Side-chain replacements in a minibinder against an AsnC family transcriptional regulator

The binder covered a surface of an AsnC family transcriptional regulator from Pseudomonadota, where a helix lay beside exposed strands and neighboring loops. Hydrophobic side chains, charged groups and open backbone were all within reach.

Target sequence: MIDSIDRKILGILQQNCRLPIADIGDKVGLSASACHRRIGILEKNGIIERYAARLNGEKLGFNMTFYVEVTLEGQSEAILSAFEKAAVARAEVLECHLMTGSADYLIKVAAPDTKDYERLYKRIIASLPHVSRIQSALVMKTVKRWGGYPAHGA

Starting binder, 88 residues: SKKRDDRLQNEFNFLWTLFVARVMEKYKDINLEKLYKFHGLFKYYEKLFQKEFDEKLKDPNYTIEELRKLASERFKIYAKKVEEVANQ

Here is the predicted structure of the unmutated complex.
């Protein structure tokens, strides 16, 4: 069960998880020990899935992002499973989702330039099993980046 | 056939996306107003070129090599319009 204090803690952690526990406690009206205990419960019950750094993709050379719609040759469990297994195995595939709508999957990939995208398309995307149709869309502008779930005050 | 149609459509989609990506790579530093004009031109010419491709696909003998030639000729029209906007 998540109360309003837990929600405030989660909001703070999503923005900066390197804050000392005492500082988090001060912000939410808890002692350091009470705050620590609540965070431990949130970790144990899986609400806090993991701690990881959020990276700047552009500074790492991931300058072009593509969302790729993929339609498969069929809808059998065997076909879907084979495609998903292959997609999961590729580090170049940043996200892969089974979708409602006209396409079967939505894939996210990133490349430093068009030469790398051409290689990525031919070697990875077009080679995934059971692919019937592929439609790529270049991100022309990132208007809002993923910033976490709205937890604070919810 | 469906396989033949899918293969030609995939090649058209790939060539168009690659061409637009090259244009955006070339003009990566344009201001926001020009970016929105680029997007408008993209939407207009994508629809226009898809229509022409759809008509060509009705010919069962239309080949992937003919598609590549058509794309090469037609996408230059898009590039010229984008260049005009970039130089405004």
């Amino acid at each position: 069960m998540i109360d309003s204090i837990d929600r405030k803690i989660l909001g703070i952690l999503q923005q900066n998880c390197r804050l000392p526990i005492a500082d988090i406690g001060d912000k939410v009206g808890l002692s350091a020990s009470a705050c620590h205990r609540r965070i431990g419960i949130l970790e144990k019950n899986g609400i806090i899935e993991r701690y990881a750094a959020r990276l700047n993709g552009e500074k790492l050379g991931f300058n072009m992002t593509f969302y790729v719609e993929v339609t498969l040759e069929g809808q059998s469990e065997a076909i879907l499973s084979a495609f998903e297994k292959a997609a999961v195995a590729r580090a170049e595939v940043l996200e892969c989702h089974l979708m409602t709508g006209s396409a079967d999957y939505l894939i996210k990939v990133a490349a430093p330039d068009t030469k790398d995208y051409e290689r990525l398309y031919k070697r990875i995307i077009a080679s995934l099993p059971h692919v019937s149709r592929i439609q790529s869309a270049l991100v022309m502008k990132t208007v809002k980046r993923w910033g976490g779930y709205p937890a604070h005050g919810a | 056939s469906k396989k033949r149609d899918d293969r030609l459509q995939n090649e058209f989609n790939f060539l168009w996306t690659l061409f637009v990506a090259r244009v955006m790579e070339k003009y990566k530093d344009i201001n926001l107003e020009k970016l929105y004009k680029f997007h408008g031109l993209f939407k207009y010419y994508e629809k226009l070129f898809q229509k022409e491709f759809d008509e060509k696909l009705k010919d069962p003998n239309y080949t992937i090599e003919e598609l590549r030639k058509l794309a090469s000729e037609r996408f230059k029209i898009y590039a010229k319009k984008v260049e005009e906007v970039a130089n405004q």

The binder's first helix ran along the target's Ser132–Leu138 strand and touched Phe66 and the helix bearing Thr114 and Glu118. Its second helix met the target's loop residues Met140 and Lys141.

All structures and binding effects here were computed rather than measured, and may be mistaken. Each step made replacements in the binder and was compared with the reference, the best design up to that point.

The first step, A21R+E25K, was strongly disfavored by the calculation. Ala21 had rested on the target's Phe66, whereas Arg21 reached Met64 and Tyr117 and formed a salt bridge with Asp113. Lys25 gave up Glu25's hydrogen bond to the target's Thr114 and only grazed Asp113. The binder's Thr17 also lost packing, so the new charge pairing may have come at the expense of fit.

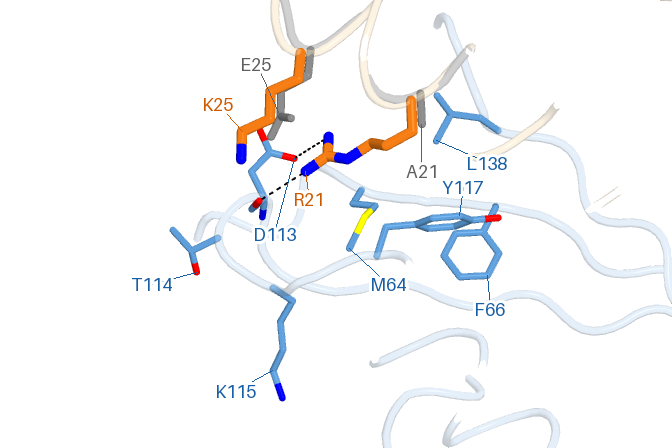
A21R+E25K near target Met64, Phe66, Asp113 and Thr114, with old side chains gray, new ones orange and target residues blue. Only one of the repeated predictions is pictured each time, with dashes for its possible hydrogen bonds; the text counts only contacts that most of the models share.

With E25R alone, predicted binding was reduced. Glu25 had sat near the target's similarly charged Asp113, making a charge reversal look attractive. Yet Arg25 formed no salt bridge and lay against Met64 instead. The lost hydrogen bond to Thr114 probably mattered more than any relief of repulsion.

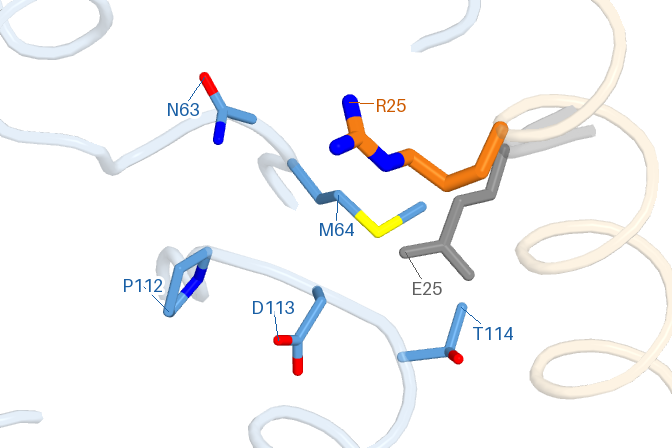
E25R beside target Met64, Asp113 and Thr114.

A21V+R22E left predicted binding essentially unchanged. Valine kept alanine's contact with the target's Phe66 and added Met64 and Thr114, while Glu22 could not maintain Arg22's salt bridge to Glu118. A gain and a loss may have canceled, or neither mattered much.

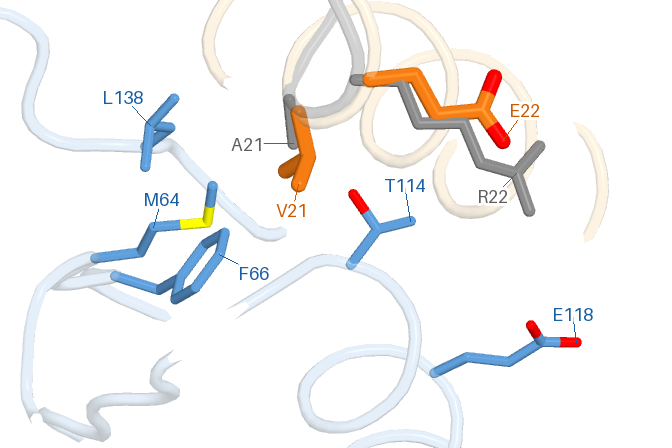
A21V+R22E with target Met64, Phe66, Thr114 and Glu118.

L32I had no appreciable predicted effect. In the binder's second helix, isoleucine lay against the target's Lys141 just as leucine had, offering much the same hydrocarbon surface.

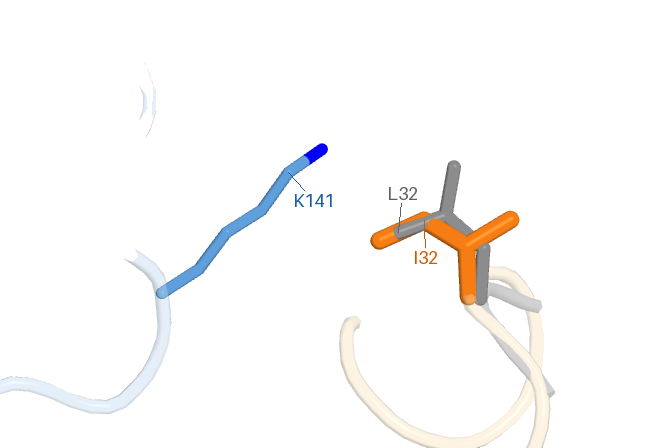
L32I next to target Lys141.

The predicted effect of R74K was positive, and this design became the reference. Neither arginine nor lysine at this third-helix position made steady contact with the target. Elsewhere, the binder's Ala21 gained packing and a backbone hydrogen bond with Thr114, and its Phe42 met Met140, while some contacts with Ser132 disappeared. The binder may have settled differently, but the contacts gave no direct explanation.

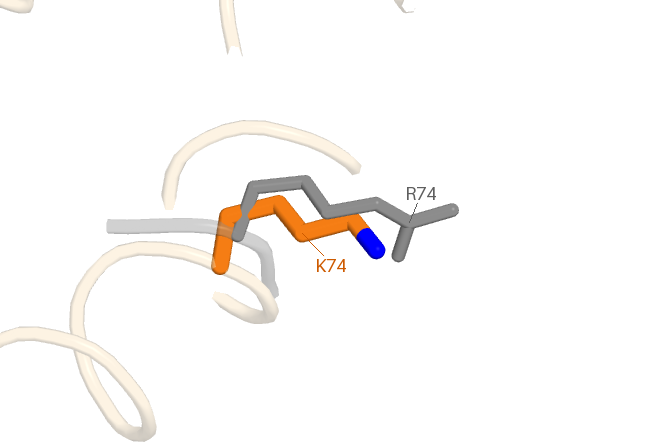
R74K, with no target residue near enough to be drawn.

A21Y+L35W was predicted to bind more weakly. Tyr21 spread beyond alanine's contacts to the target's Tyr117 and Leu138 and bonded to the backbone of Ala111 and Asp113. Trp35 bonded to the Met140 backbone but lost leucine's contact with Lys141. Meanwhile, the binder's Thr17 and Glu25 lost hydrogen bonds to Ser136 and Thr114, suggesting that added bulk displaced the first helix.

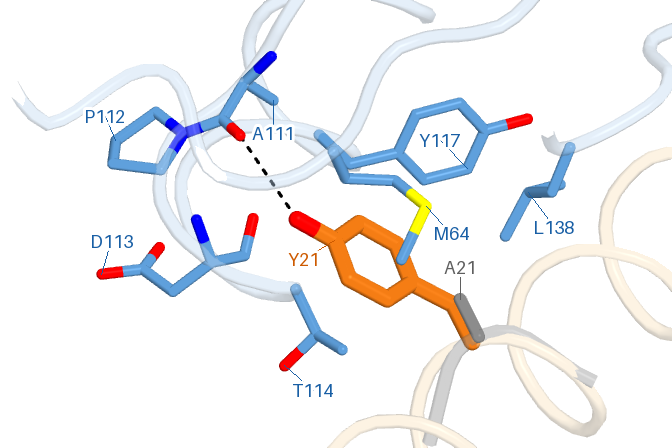
A21Y among target Met64, Asp113, Thr114, Tyr117 and Leu138.

A21L on its own was also expected to hurt. Leucine extended alanine's packing to the target's Tyr117 and Leu138, but the backbone hydrogen bond to Thr114 vanished, and the binder's Thr17 came away from Phe66 and Ser136. Arginine, tyrosine and leucine at position 21 had each disturbed Thr17, whereas valine had not, which pointed to a size limit.

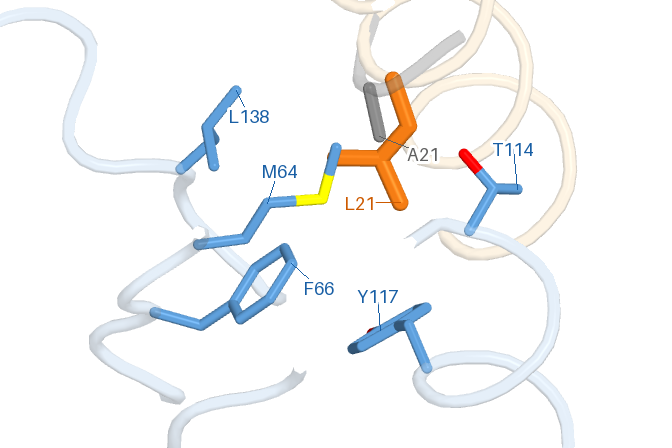
A21L with target Met64, Phe66, Thr114, Tyr117 and Leu138.

Predicted binding stayed about level with F42M. The second helix's Phe42 had touched the target's Met140, and methionine made no lasting contact, so that interaction seemed dispensable.

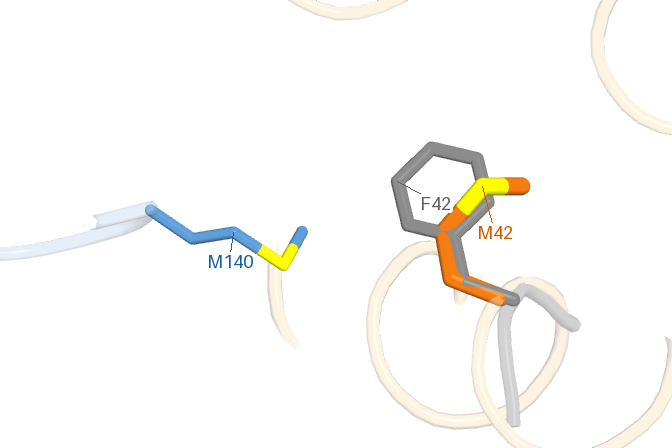
F42M near target Met140.

L18K was neither favored nor disfavored by the calculation. Leucine's packing against the target's Glu118 gave way to a salt bridge with the same residue. Burying charges costs them their water, which may explain why the exchange was roughly even.

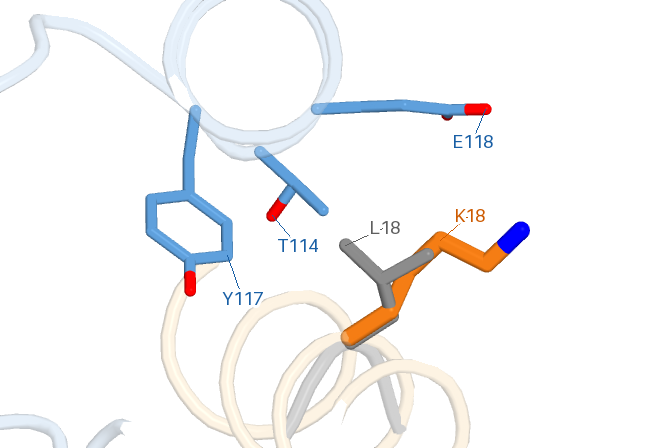
L18K beside target Thr114, Tyr117 and Glu118.

With T17I+L32D, predicted binding improved, and the pair joined R74K in the reference. Ile17 surrendered threonine's hydrogen bond to the target's Ser136 backbone, but kept the packing on Phe66 and Ser136 and extended it to Ala137 and Leu138. Asp32 turned leucine's simple contact with the target's Lys141 into a salt bridge. Both suited their surroundings, one largely hydrophobic and the other positively charged, but neither was tested alone.

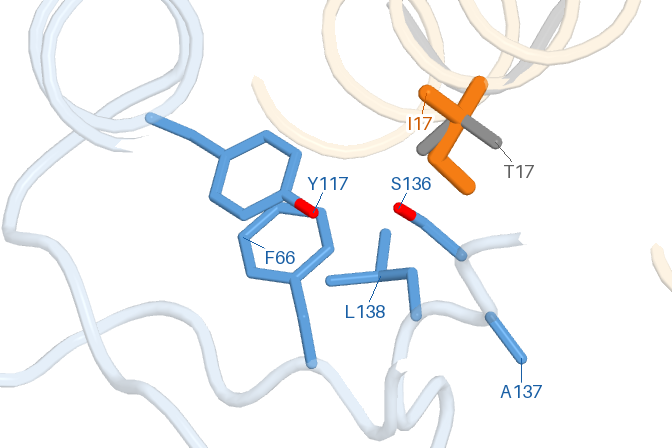
T17I with target Phe66, Ser136, Ala137 and Leu138.

The calculation disfavored E25M+F38W. Met25 lay against the target's Met64 and Asp113 but lacked glutamate's hydrogen bonds to the side chain and backbone of Thr114. The binder's Ala21 lost its bond there too. Trp38, like phenylalanine, scarcely reached the target's Met140, leaving position 25 the likelier cause.

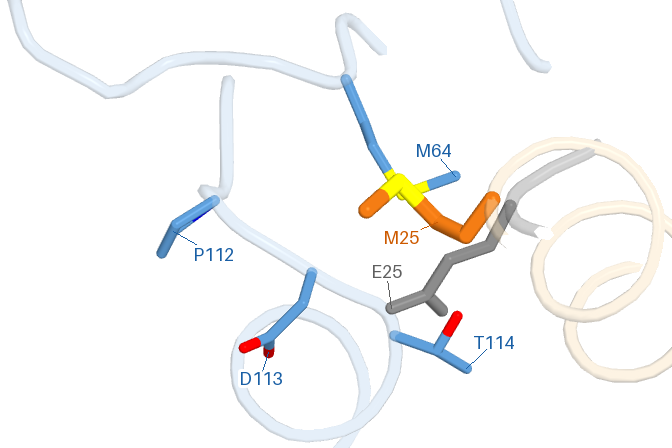
E25M near target Met64, Asp113 and Thr114.

N10H had a strongly negative predicted effect. In the first helix, Asn10 had bonded to the backbone of the target's Ser132 and Ile134, a task well suited to an amide that both donates and accepts hydrogen bonds. Histidine instead bonded to Tyr121 and packed among Tyr121, Ile125 and Ile134. The binder's Asp6 also lost its bond to Ser132, so an anchor on the strand had apparently come loose.

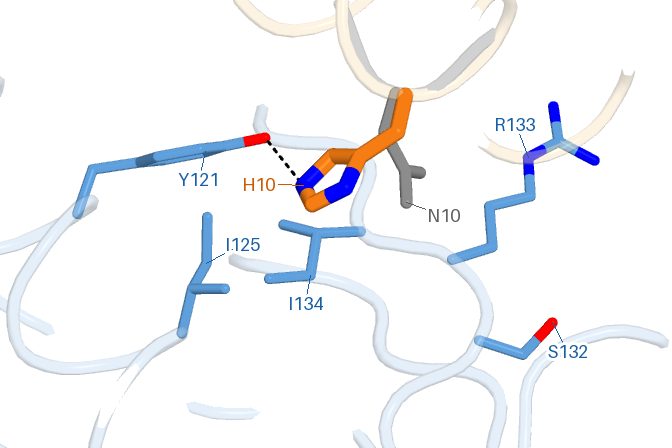
N10H among target Tyr121, Ile125, Ser132, Arg133 and Ile134.

L35R made little difference to predicted binding. Arginine's long stem preserved leucine's packing on the target's Met140 and Lys141, and the residue added a hydrogen bond to the Met140 backbone without evident benefit.

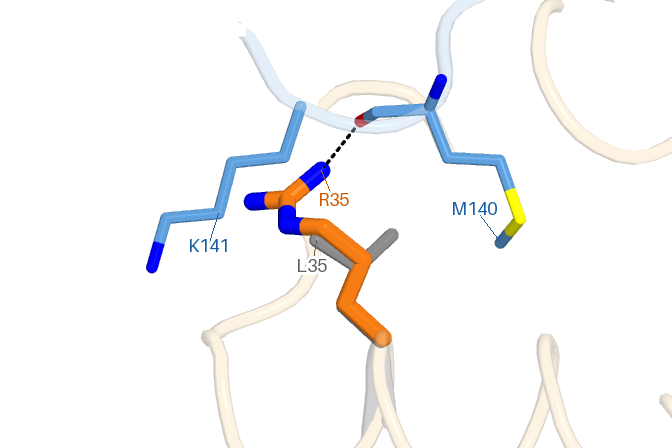
L35R against target Met140 and Lys141.

L35F was expected to hurt. Phenylalanine touched the same two target residues as leucine, but the salt bridge between the binder's Asp32 and Lys141 was lost. A rigid ring may have crowded the lysine in a way that leucine and flexible arginine did not.

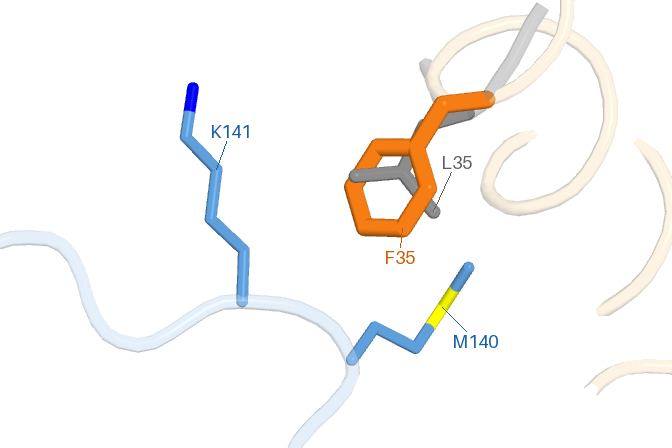
L35F against target Met140 and Lys141.

E25P+H39F was predicted to bind far more weakly. Pro25 only brushed the target's Met64 and lost both of glutamate's bonds to Thr114. Lacking a backbone NH, proline may also have distorted the first helix. Phe39 rested on the target's Met140 as histidine had, though a cost from it could not be excluded.

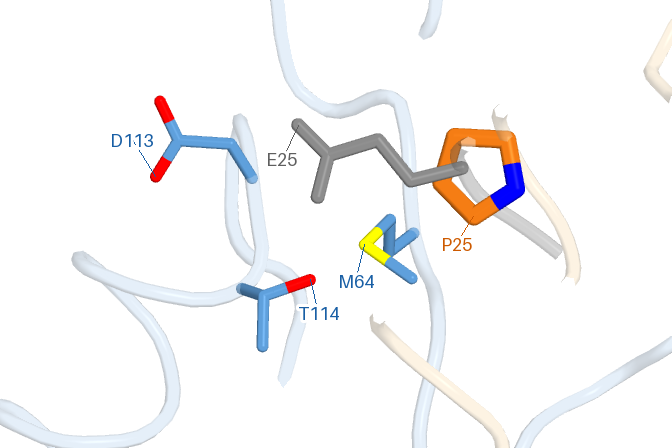
E25P near target Met64, Asp113 and Thr114.

The best design overall carried T17I+L32D+R74K. It was strongly favored over the start by the calculation, and its interface was modelled with confidence.

Final binder: SKKRDDRLQNEFNFLWILFVARVMEKYKDINDEKLYKFHGLFKYYEKLFQKEFDEKLKDPNYTIEELRKLASEKFKIYAKKVEEVANQ

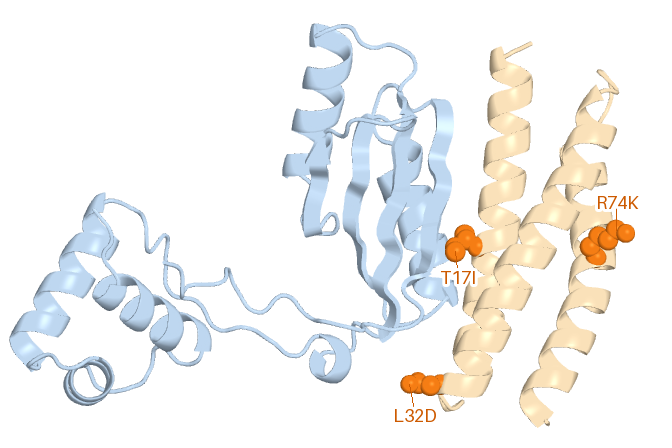
The final complex, with the target pale blue, the binder pale orange and side chains that differ from the start as orange spheres.

Taken together, the predictions favored polar anchors flanking a closely fitted hydrophobic center. At one end, the binder's Asn10 bonded to the target's strand backbone, supported by Asp6 on Ser132 and Arg133. At the other, Glu25 bonded to Thr114, and every design that replaced it was disfavored, despite its like-charged neighbor Asp113. Between them, the best design placed hydrophobic isoleucine at position 17 over the target's Phe66 and Leu138, and position 21 suited a small residue, alanine or perhaps valine.

On the second helix, the predictions favored an acidic residue at position 32 facing the target's Lys141, a benefit seen only together with Ile17, and leucine or arginine at position 35. Positions 18 and 42 tolerated the changes tried, and Lys74 was favored for unclear reasons. The changes to avoid were bulk at position 21, aromatic rings at position 35, and trading the hydrogen bonds of Asn10 or Glu25 for extra packing.